Client: My target is a DUF2789 domain-containing protein from Gammaproteobacteria: MDTSTHNLHMLFCQLGLADEAGQINAFIELHRPLPSNINLAEANFWNKAQAAFLSEAIANDSDWCESVDKLDCLLRAP

The starting design is a 78-residue minibinder: HRRRRRRLMKKLLRRLRTKIRRKINGTIPKAIRATEAAVKATGSKAAKRRLKSLRKEHRYYMKLMLKVLDLIDAIPDD

The predicted pose of the binder on its target:
């Protein structure tokens, strides 16, 4: 498992979620569409640690930000 | 030179990504929440029109973010 990039697979692993491509797709399908009136980290399907990680990644403009932004958009797509 | 140009372009795209994220995951959801509250409180046609416009703007920036992320991914690191 290559950790040299902060792709969606590594993001899901970091969040403690199943991280194979089909599992990631299933997660996105299960929870979309994220309502327009809430931020990503405010979604009710995150636990406290997951929400905190996402909030911190965005606030610090961390190496995770590109995968987090991608997840955000994928969760909002109809 | 080509490598330097790639790094500059990637940096500019990442800066754009951050600005778009502030729209998607900050400014627009906050405005939507405030406008939804106004619609609920007053039933104003003006508030309803603004809400529709904000939702359209939100979808626009989500599509733009995905394009920017694709462009960043197309530029190799190092």
């Amino acid at each position: 498992m290559d950790t040299s990039t902060h792709n969606l697979h590594m993001l899901f692993c970091q969040l403690g979620l199943a991280d194979e491509a089909g599992q990631i797709n299933a997660f996105i399908e299960l929870h979309r569409p994220l309502p327009s009136n809430i931020n990503l980290a405010e979604a009710n399907f995150w636990n406290k640690a997951q929400a905190a990680f996402l909030s911190e990644a965005i606030a610090n403009d961390s190496d995770w930000c590109e995968s987090v932004d991608k997840l955000d958009c994928l969760l909002r797509a109809p | 030179h080509r490598r330097r140009r790639r790094r500059l372009m990637k940096k500019l795209l990442r800066r754009l990504r951050t600005k778009i994220r502030r729209k998607i995951n900050g400014t627009i959801p906050k405005a939507i929440r405030a406008t939804e509250a106004a619609v609920k409180a007053t039933g104003s046609k003006a508030a309803k029109r603004r809400l529709k416009s904000l939702r359209k703007e939100h979808r626009y920036y989500m599509k733009l973010m995905l394009k920017v992320l694709d462009l960043i991914d197309a530029i190799p690191d190092d």

How does it sit?

Consultant: All structures and binding changes here are computed predictions, not measurements. On binder helix 1, Arg14, Arg17 and Arg21 face the target's acidic Asp61, Glu66 and Asp69, while Asn25 meets target Asn39 and Leu40. Helix 2 covers the target loop around Asn37, and helix 3 lies along the target helix bearing Asp69, Cys73 and Arg76.

Client: Binder Leu71, in helix 3, has no steady target contact. Does Leu71Ala make a better binder?

Consultant: No, it's predicted to be no different. Alanine makes no steady contact either, which probably explains it. The starting design remains the incumbent.

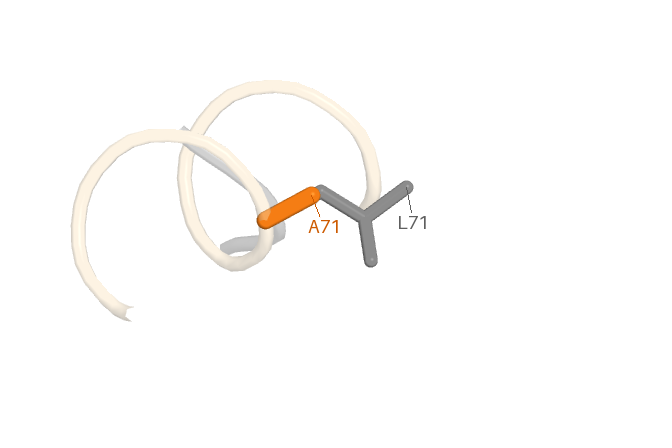
Leu71Ala, with the old side chain gray and the new one orange; target residues, blue in other close-ups, are too distant to draw. Only one of the repeated predictions is pictured each time, with dashes for its possible hydrogen bonds; the text goes by what most predictions agree on, which may be fewer bonds.

Client: Binder Arg17 forms salt bridges with target Asp61 and Asp69, and binder Met65 rests against target Asp69 and Cys73. What's your verdict on Arg17Glu with Met65Ala?

Consultant: Very unfavourable; predicted binding drops sharply, and no reliable complex emerges. Glutamate may repel the acidic patch and alanine may leave a gap, but their effects can't be separated.

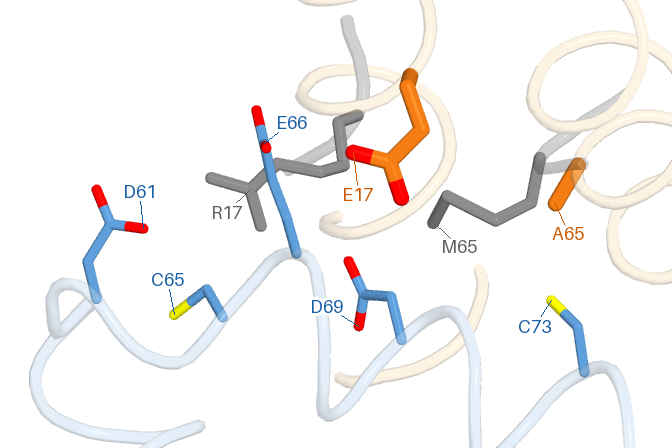
Arg17Glu and Met65Ala, with target Asp61, Cys65, Glu66, Asp69 and Cys73.

Client: Glu36, in binder helix 2, hydrogen-bonds to target Asn37. Is Glu36Lys enhancing, neutral or detrimental?

Consultant: Detrimental to predicted affinity. Lysine only grazes Asn37, and binder Arg21 loses contact with target Ile58. The target's amide probably suits a hydrogen-bond acceptor here, which lysine's side chain is not.

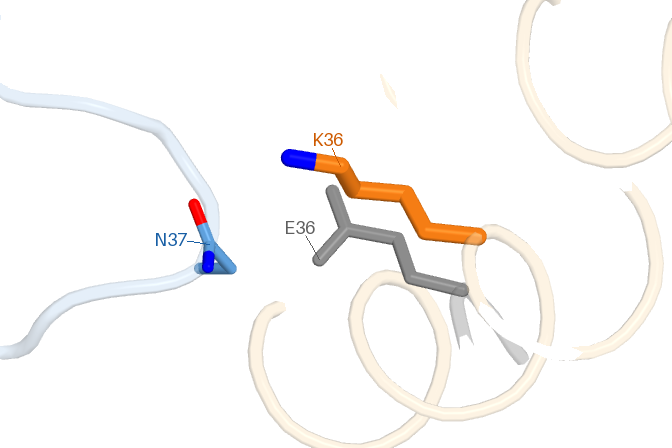
Glu36Lys beside target Asn37.

Client: Binder Thr18 brushes target Asp61, while binder Arg33 bonds to the target's Asn37 backbone and pairs with its Glu42. Is Thr18Tyr with Arg33Lys worth it?

Consultant: Not for binding; no change is expected. Tyrosine also just brushes Asp61, and lysine finds no steady partner. New contacts from binder Leu66 to target Lys70 and Leu74 may offset losses here and along helix 1.

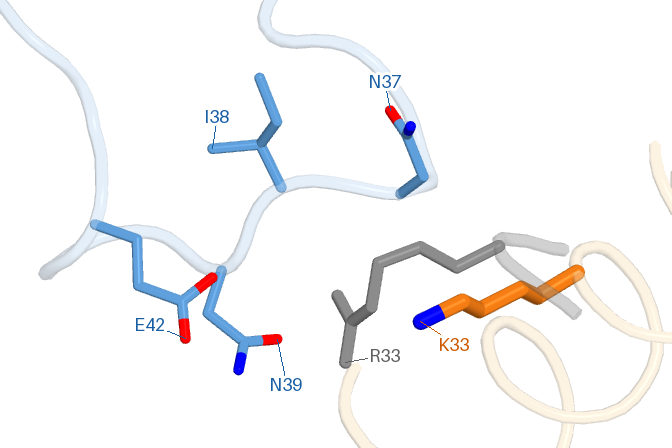
Arg33Lys, with target Asn37, Ile38, Asn39 and Glu42.

Client: Binder Ile24 skims target Asp72, Cys73 and Arg76, and binder Leu69 lies against target Glu66, Asp69 and Lys70. Does Ile24Arg with Leu69Phe improve the binder?

Consultant: No, it's predicted to be far worse, with no dependable placement on the target. Either larger side chain could crowd the interface.

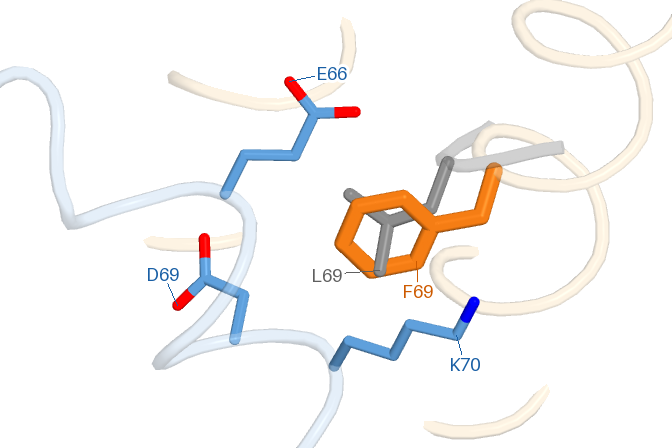
Leu69Phe, with target Glu66, Asp69 and Lys70.

Client: What verdict would you give Arg17Met with Leu69Gln? Both original binder residues touch target Glu66 and Asp69.

Consultant: Strongly unfavourable; modelled binding falls steeply and the docking becomes uncertain. Losing arginine's charge, leucine's nonpolar packing or both is the likely cause.

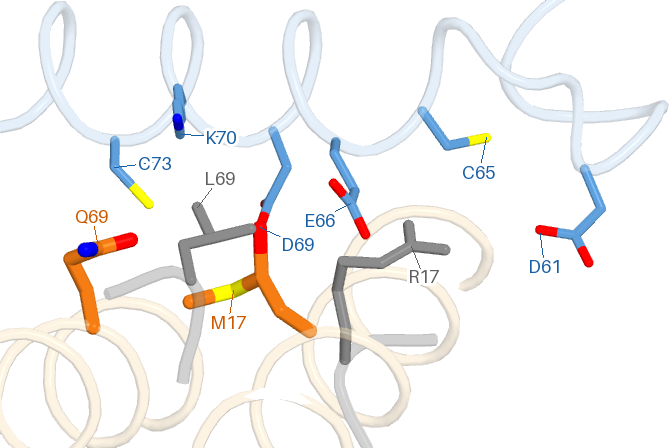
Arg17Met and Leu69Gln, with target residues including Asp61, Glu66, Asp69 and Lys70.

Client: Like Arg17, binder Arg21 pairs with target Asp61 and Asp69, and it also leans on target Ile58 and Cys65. How would you classify Arg17Trp with Arg21Trp?

Consultant: Severely detrimental in the prediction, which gives no trustworthy arrangement. Bulky, neutral rings cannot form those salt bridges and probably fit poorly among the carboxylates.

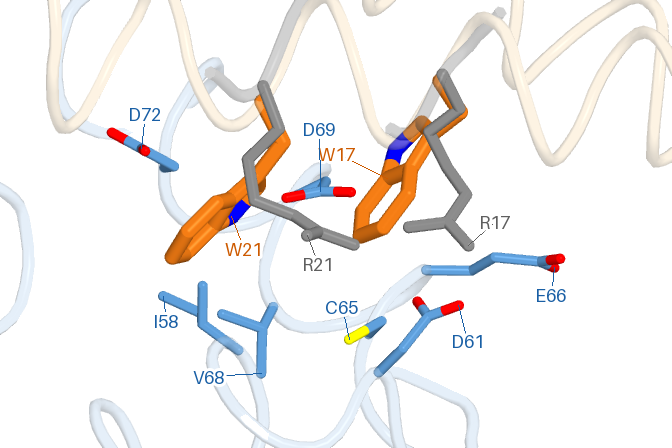
Arg17Trp and Arg21Trp laid onto the earlier design's pose, with target residues including Ile58, Asp61, Glu66 and Asp69.

Client: I'm thinking about Arg14Lys with Arg21Met. Binder Arg14 pairs with target Glu66, and Arg21 with target Asp61 and Asp69. Worth it?

Consultant: Probably not; binding is predicted to fall a long way, leaving the complex poorly defined. Lysine keeps its position's charge, so I suspect the methionine more, though this candidate doesn't isolate it.

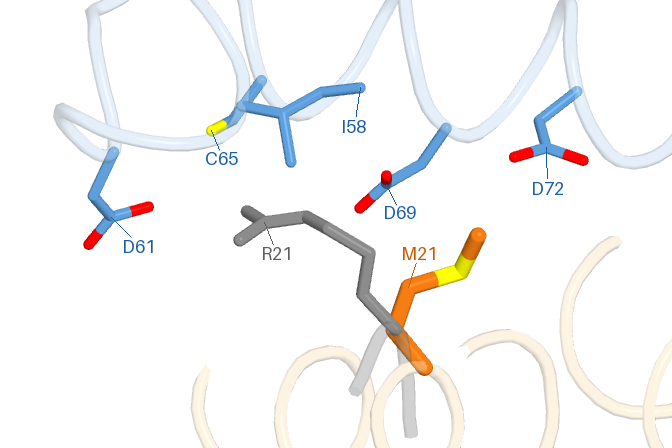
Arg21Met, with target Ile58, Asp61, Cys65, Asp69 and Asp72.

Client: Binder Asn25 ends helix 1, hydrogen-bonding through its backbone to target Asn39 and also bonding to the backbone of target Leu40. Is Asn25Gln a better binder?

Consultant: No, a worse one by prediction. Glutamine trades those bonds for one to target Asp72, and binder Ile32 leaves target Ser36. The extra methylene seems to spoil a close fit against the loop.

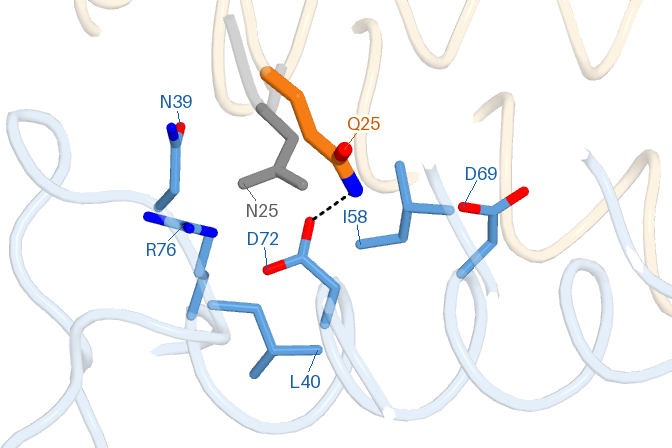
Asn25Gln, with target residues including Asn39, Leu40, Asp72 and Arg76.

Client: Back to binder Met65, resting on target Asp69 and Cys73. Your verdict on Met65Tyr alone?

Consultant: Very unfavourable; computed binding goes far down, and no convincing complex forms. A rigid aromatic ring may not fit where flexible methionine does.

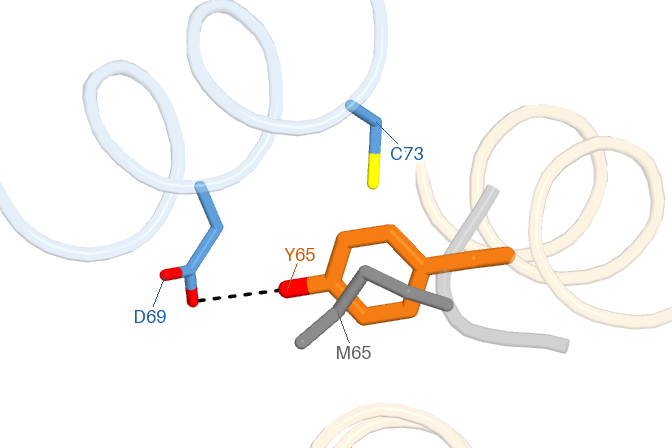
Met65Tyr, with target Asp69 and Cys73.

Client: And Met65Asn, at that same contact with target Asp69 and Cys73: enhancing, neutral or detrimental?

Consultant: Highly detrimental to predicted affinity, again without a reliable placement. Asparagine is shorter and polar, so bulk can't be the whole story. The site appears to want methionine's reach, flexibility and nonpolar surface together.

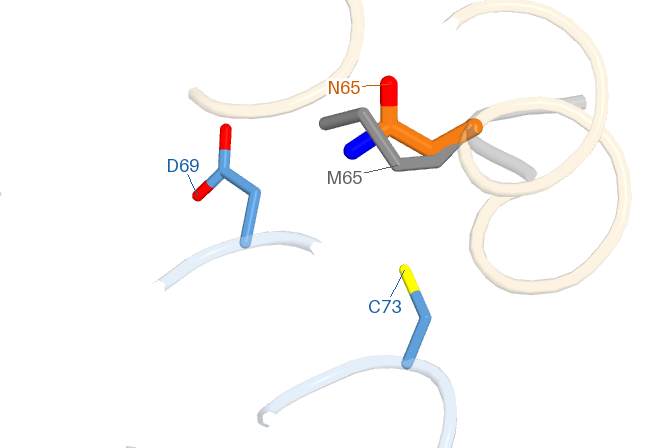
Met65Asn, with target Asp69 and Cys73.

Client: Binder Arg33 engages target Asn37 and Glu42, and binder Leu66 touches target Cys73. Is Arg33Gln with Leu66Phe worthwhile?

Consultant: Not for binding, which is expected to stay level. Glutamine has no steady contact, while phenylalanine reaches target Cys73 and Leu74. Either Arg33's bonds matter little or other contacts compensate.

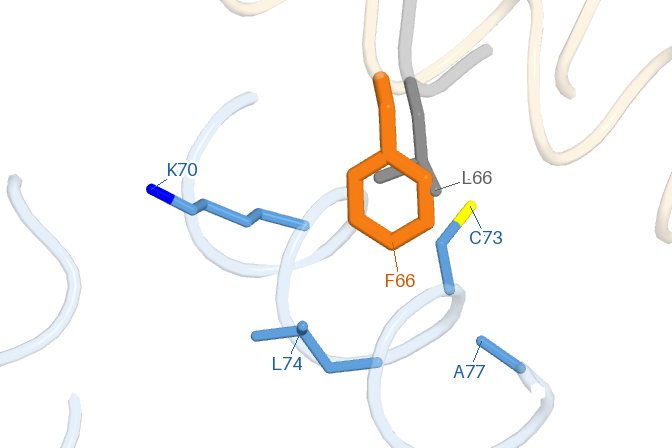
Leu66Phe, with target Lys70, Cys73, Leu74 and Ala77.

Client: Does Arg17His alone make a better binder? That arginine bridges to target Asp61 and Asp69 and lies against target Glu66.

Consultant: No, a worse one is predicted. Histidine still touches Glu66 and hydrogen-bonds to Asp69, but the salt bridges go, as does binder Asn25's bond to target Leu40. A short, mostly neutral ring is probably a poor substitute for a long cation.

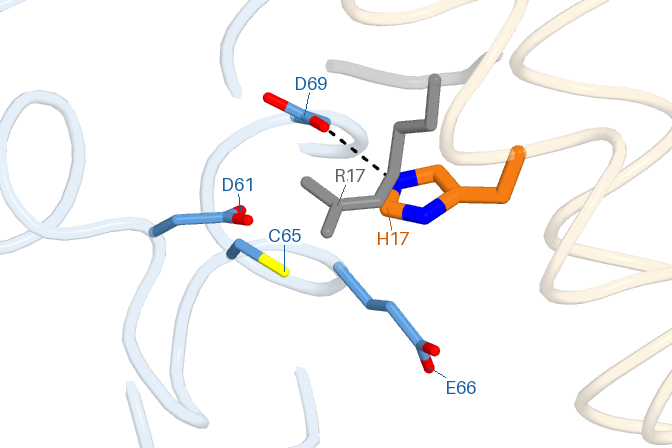
Arg17His, with target Asp61, Cys65, Glu66 and Asp69.

Client: Met62, in binder helix 3, presses against target Arg76. What's the verdict on Met62Ser?

Consultant: Favourable; predicted binding goes up, and this candidate becomes the incumbent. Serine only grazes target Cys73 and Arg76, while binder Leu66 gains contact with target Leu74. A smaller side chain may let helix 3 settle more comfortably.

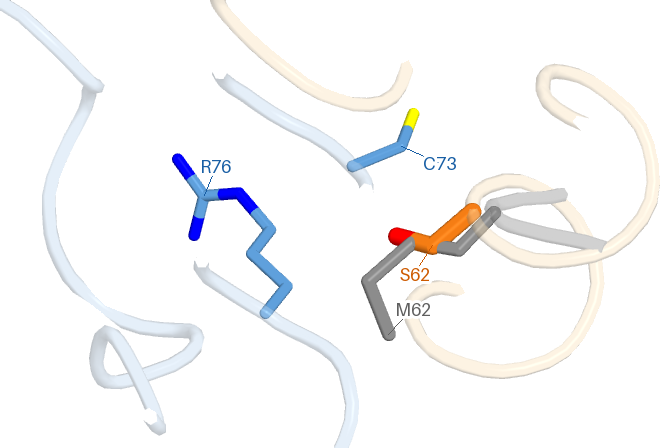
Met62Ser, with target Cys73 and Arg76.

Client: Binder Arg22, in helix 1, and Lys63, in helix 3, have no steady target contacts. How would you classify adding Arg22Gln and Lys63Asp?

Consultant: Enhancing, by prediction, so both join Met62Ser in the incumbent. Neither new residue holds the target, though binder Arg59 now hydrogen-bonds to the backbone of target Arg76. Direct contacts at the mutated positions don't explain the gain. Trimming the binder's large positive charge might help, but neither mutation can be credited alone.

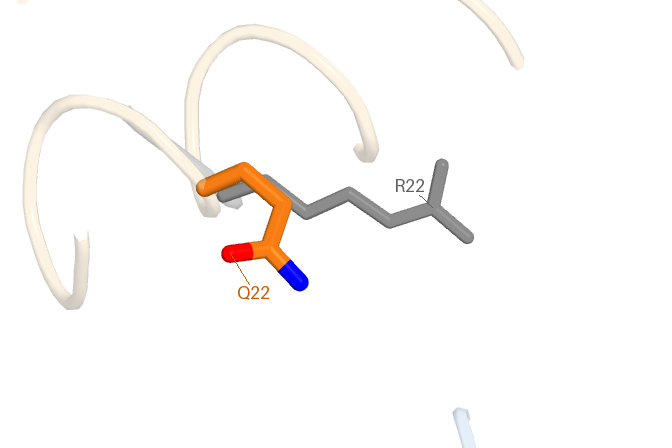
Arg22Gln, with no target residue near enough to draw.

Client: I'm considering Arg49Lys in binder helix 3, where the arginine has no lasting target contact. Worth it?

Consultant: Not for binding; no change is expected. Lysine keeps the charge and also stays clear, so the target probably sees little difference. The incumbent keeps Arg49.

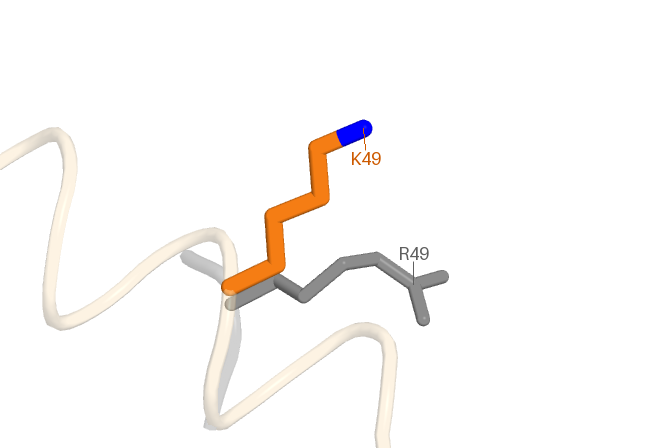
Arg49Lys, with no target residue near enough to draw.

Client: Binder Leu66 now sits against target Cys73 and Leu74. Does Leu66Glu make a better binder?

Consultant: Yes, it's predicted to, and it becomes the incumbent. The glutamate merely brushes Cys73, but binder Thr18 gains a hydrogen bond to target Asp61, and binder Asn25 to target Arg76. Binder Asp73 no longer sits near the like-charged target Glu66, although binder Arg17 loses its bridge to target Asp61. The benefit probably comes from a shift in seating, since glutamate's own contacts don't explain it.

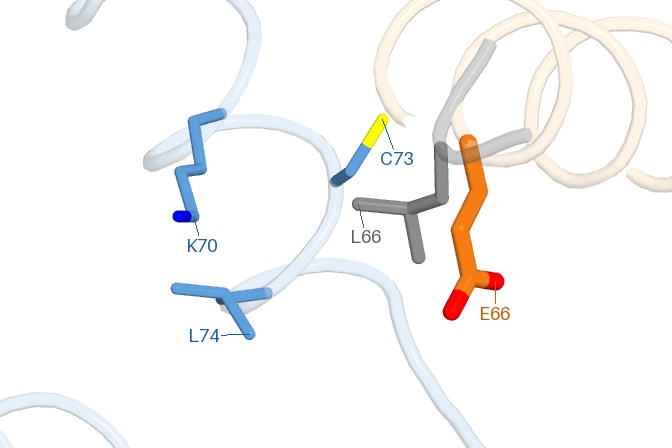
Leu66Glu, with target Lys70, Cys73 and Leu74.

Client: Binder Gly26, in the loop after helix 1, makes a backbone hydrogen bond to target Asn39. Your verdict on Gly26Gln?

Consultant: Very unfavourable; predicted binding drops sharply. Glutamine hardly reaches Asn39, and the recently gained bonds from binder Thr18 and Asn25 disappear. Glycine probably allows a tight turn that a residue with a side chain struggles to make.

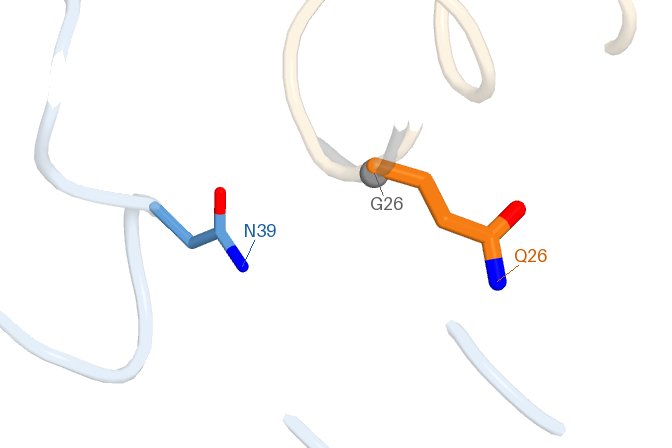
Gly26Gln beside target Asn39.

Client: Which design comes out best overall?

Consultant: The one carrying Arg22Gln, Met62Ser, Lys63Asp and Leu66Glu. It is predicted to bind far better than the start, with a confidently modelled interface: HRRRRRRLMKKLLRRLRTKIRQKINGTIPKAIRATEAAVKATGSKAAKRRLKSLRKEHRYYSDLMEKVLDLIDAIPDD

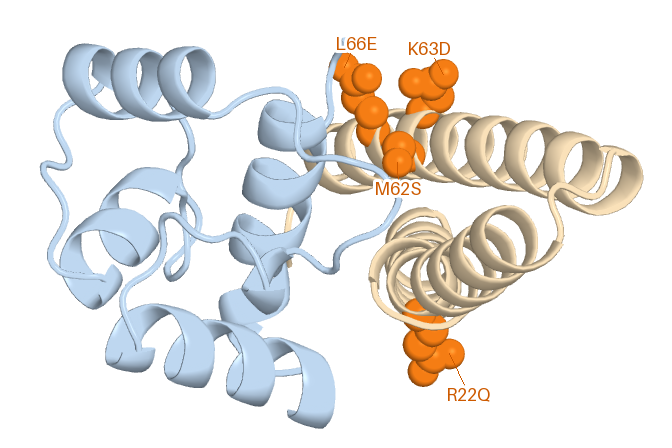
The whole final complex, with the target pale blue, the binder pale orange and side chains that differ from the start as orange spheres.

Client: So what does this target want from a binder?

Consultant: The predictions favour long, positive side chains facing the target's Asp61 and Asp69, supplied by binder Arg17 and Arg21, though the evidence for Arg21 comes only from paired mutations. Along the target's stretch from Asn37 to Leu40, they favour a short amide at binder position 25, glycine at 26 and a hydrogen-bond acceptor such as glutamate at 36. Against the target helix, they favour flexible, nonpolar methionine at binder position 65 and, less certainly, leucine at 69.

More packing isn't always better: small serine at binder position 62 and glutamate at 66 both improve predicted binding, as does Arg22Gln combined with Lys63Asp. Binder positions 49 and 71, and apparently 33, tolerate the substitutions tried. The predictions argue against removing the central arginines' charge, reversing the charge at binder position 36, enlarging 25 or 26, and putting an aromatic or short polar residue at 65.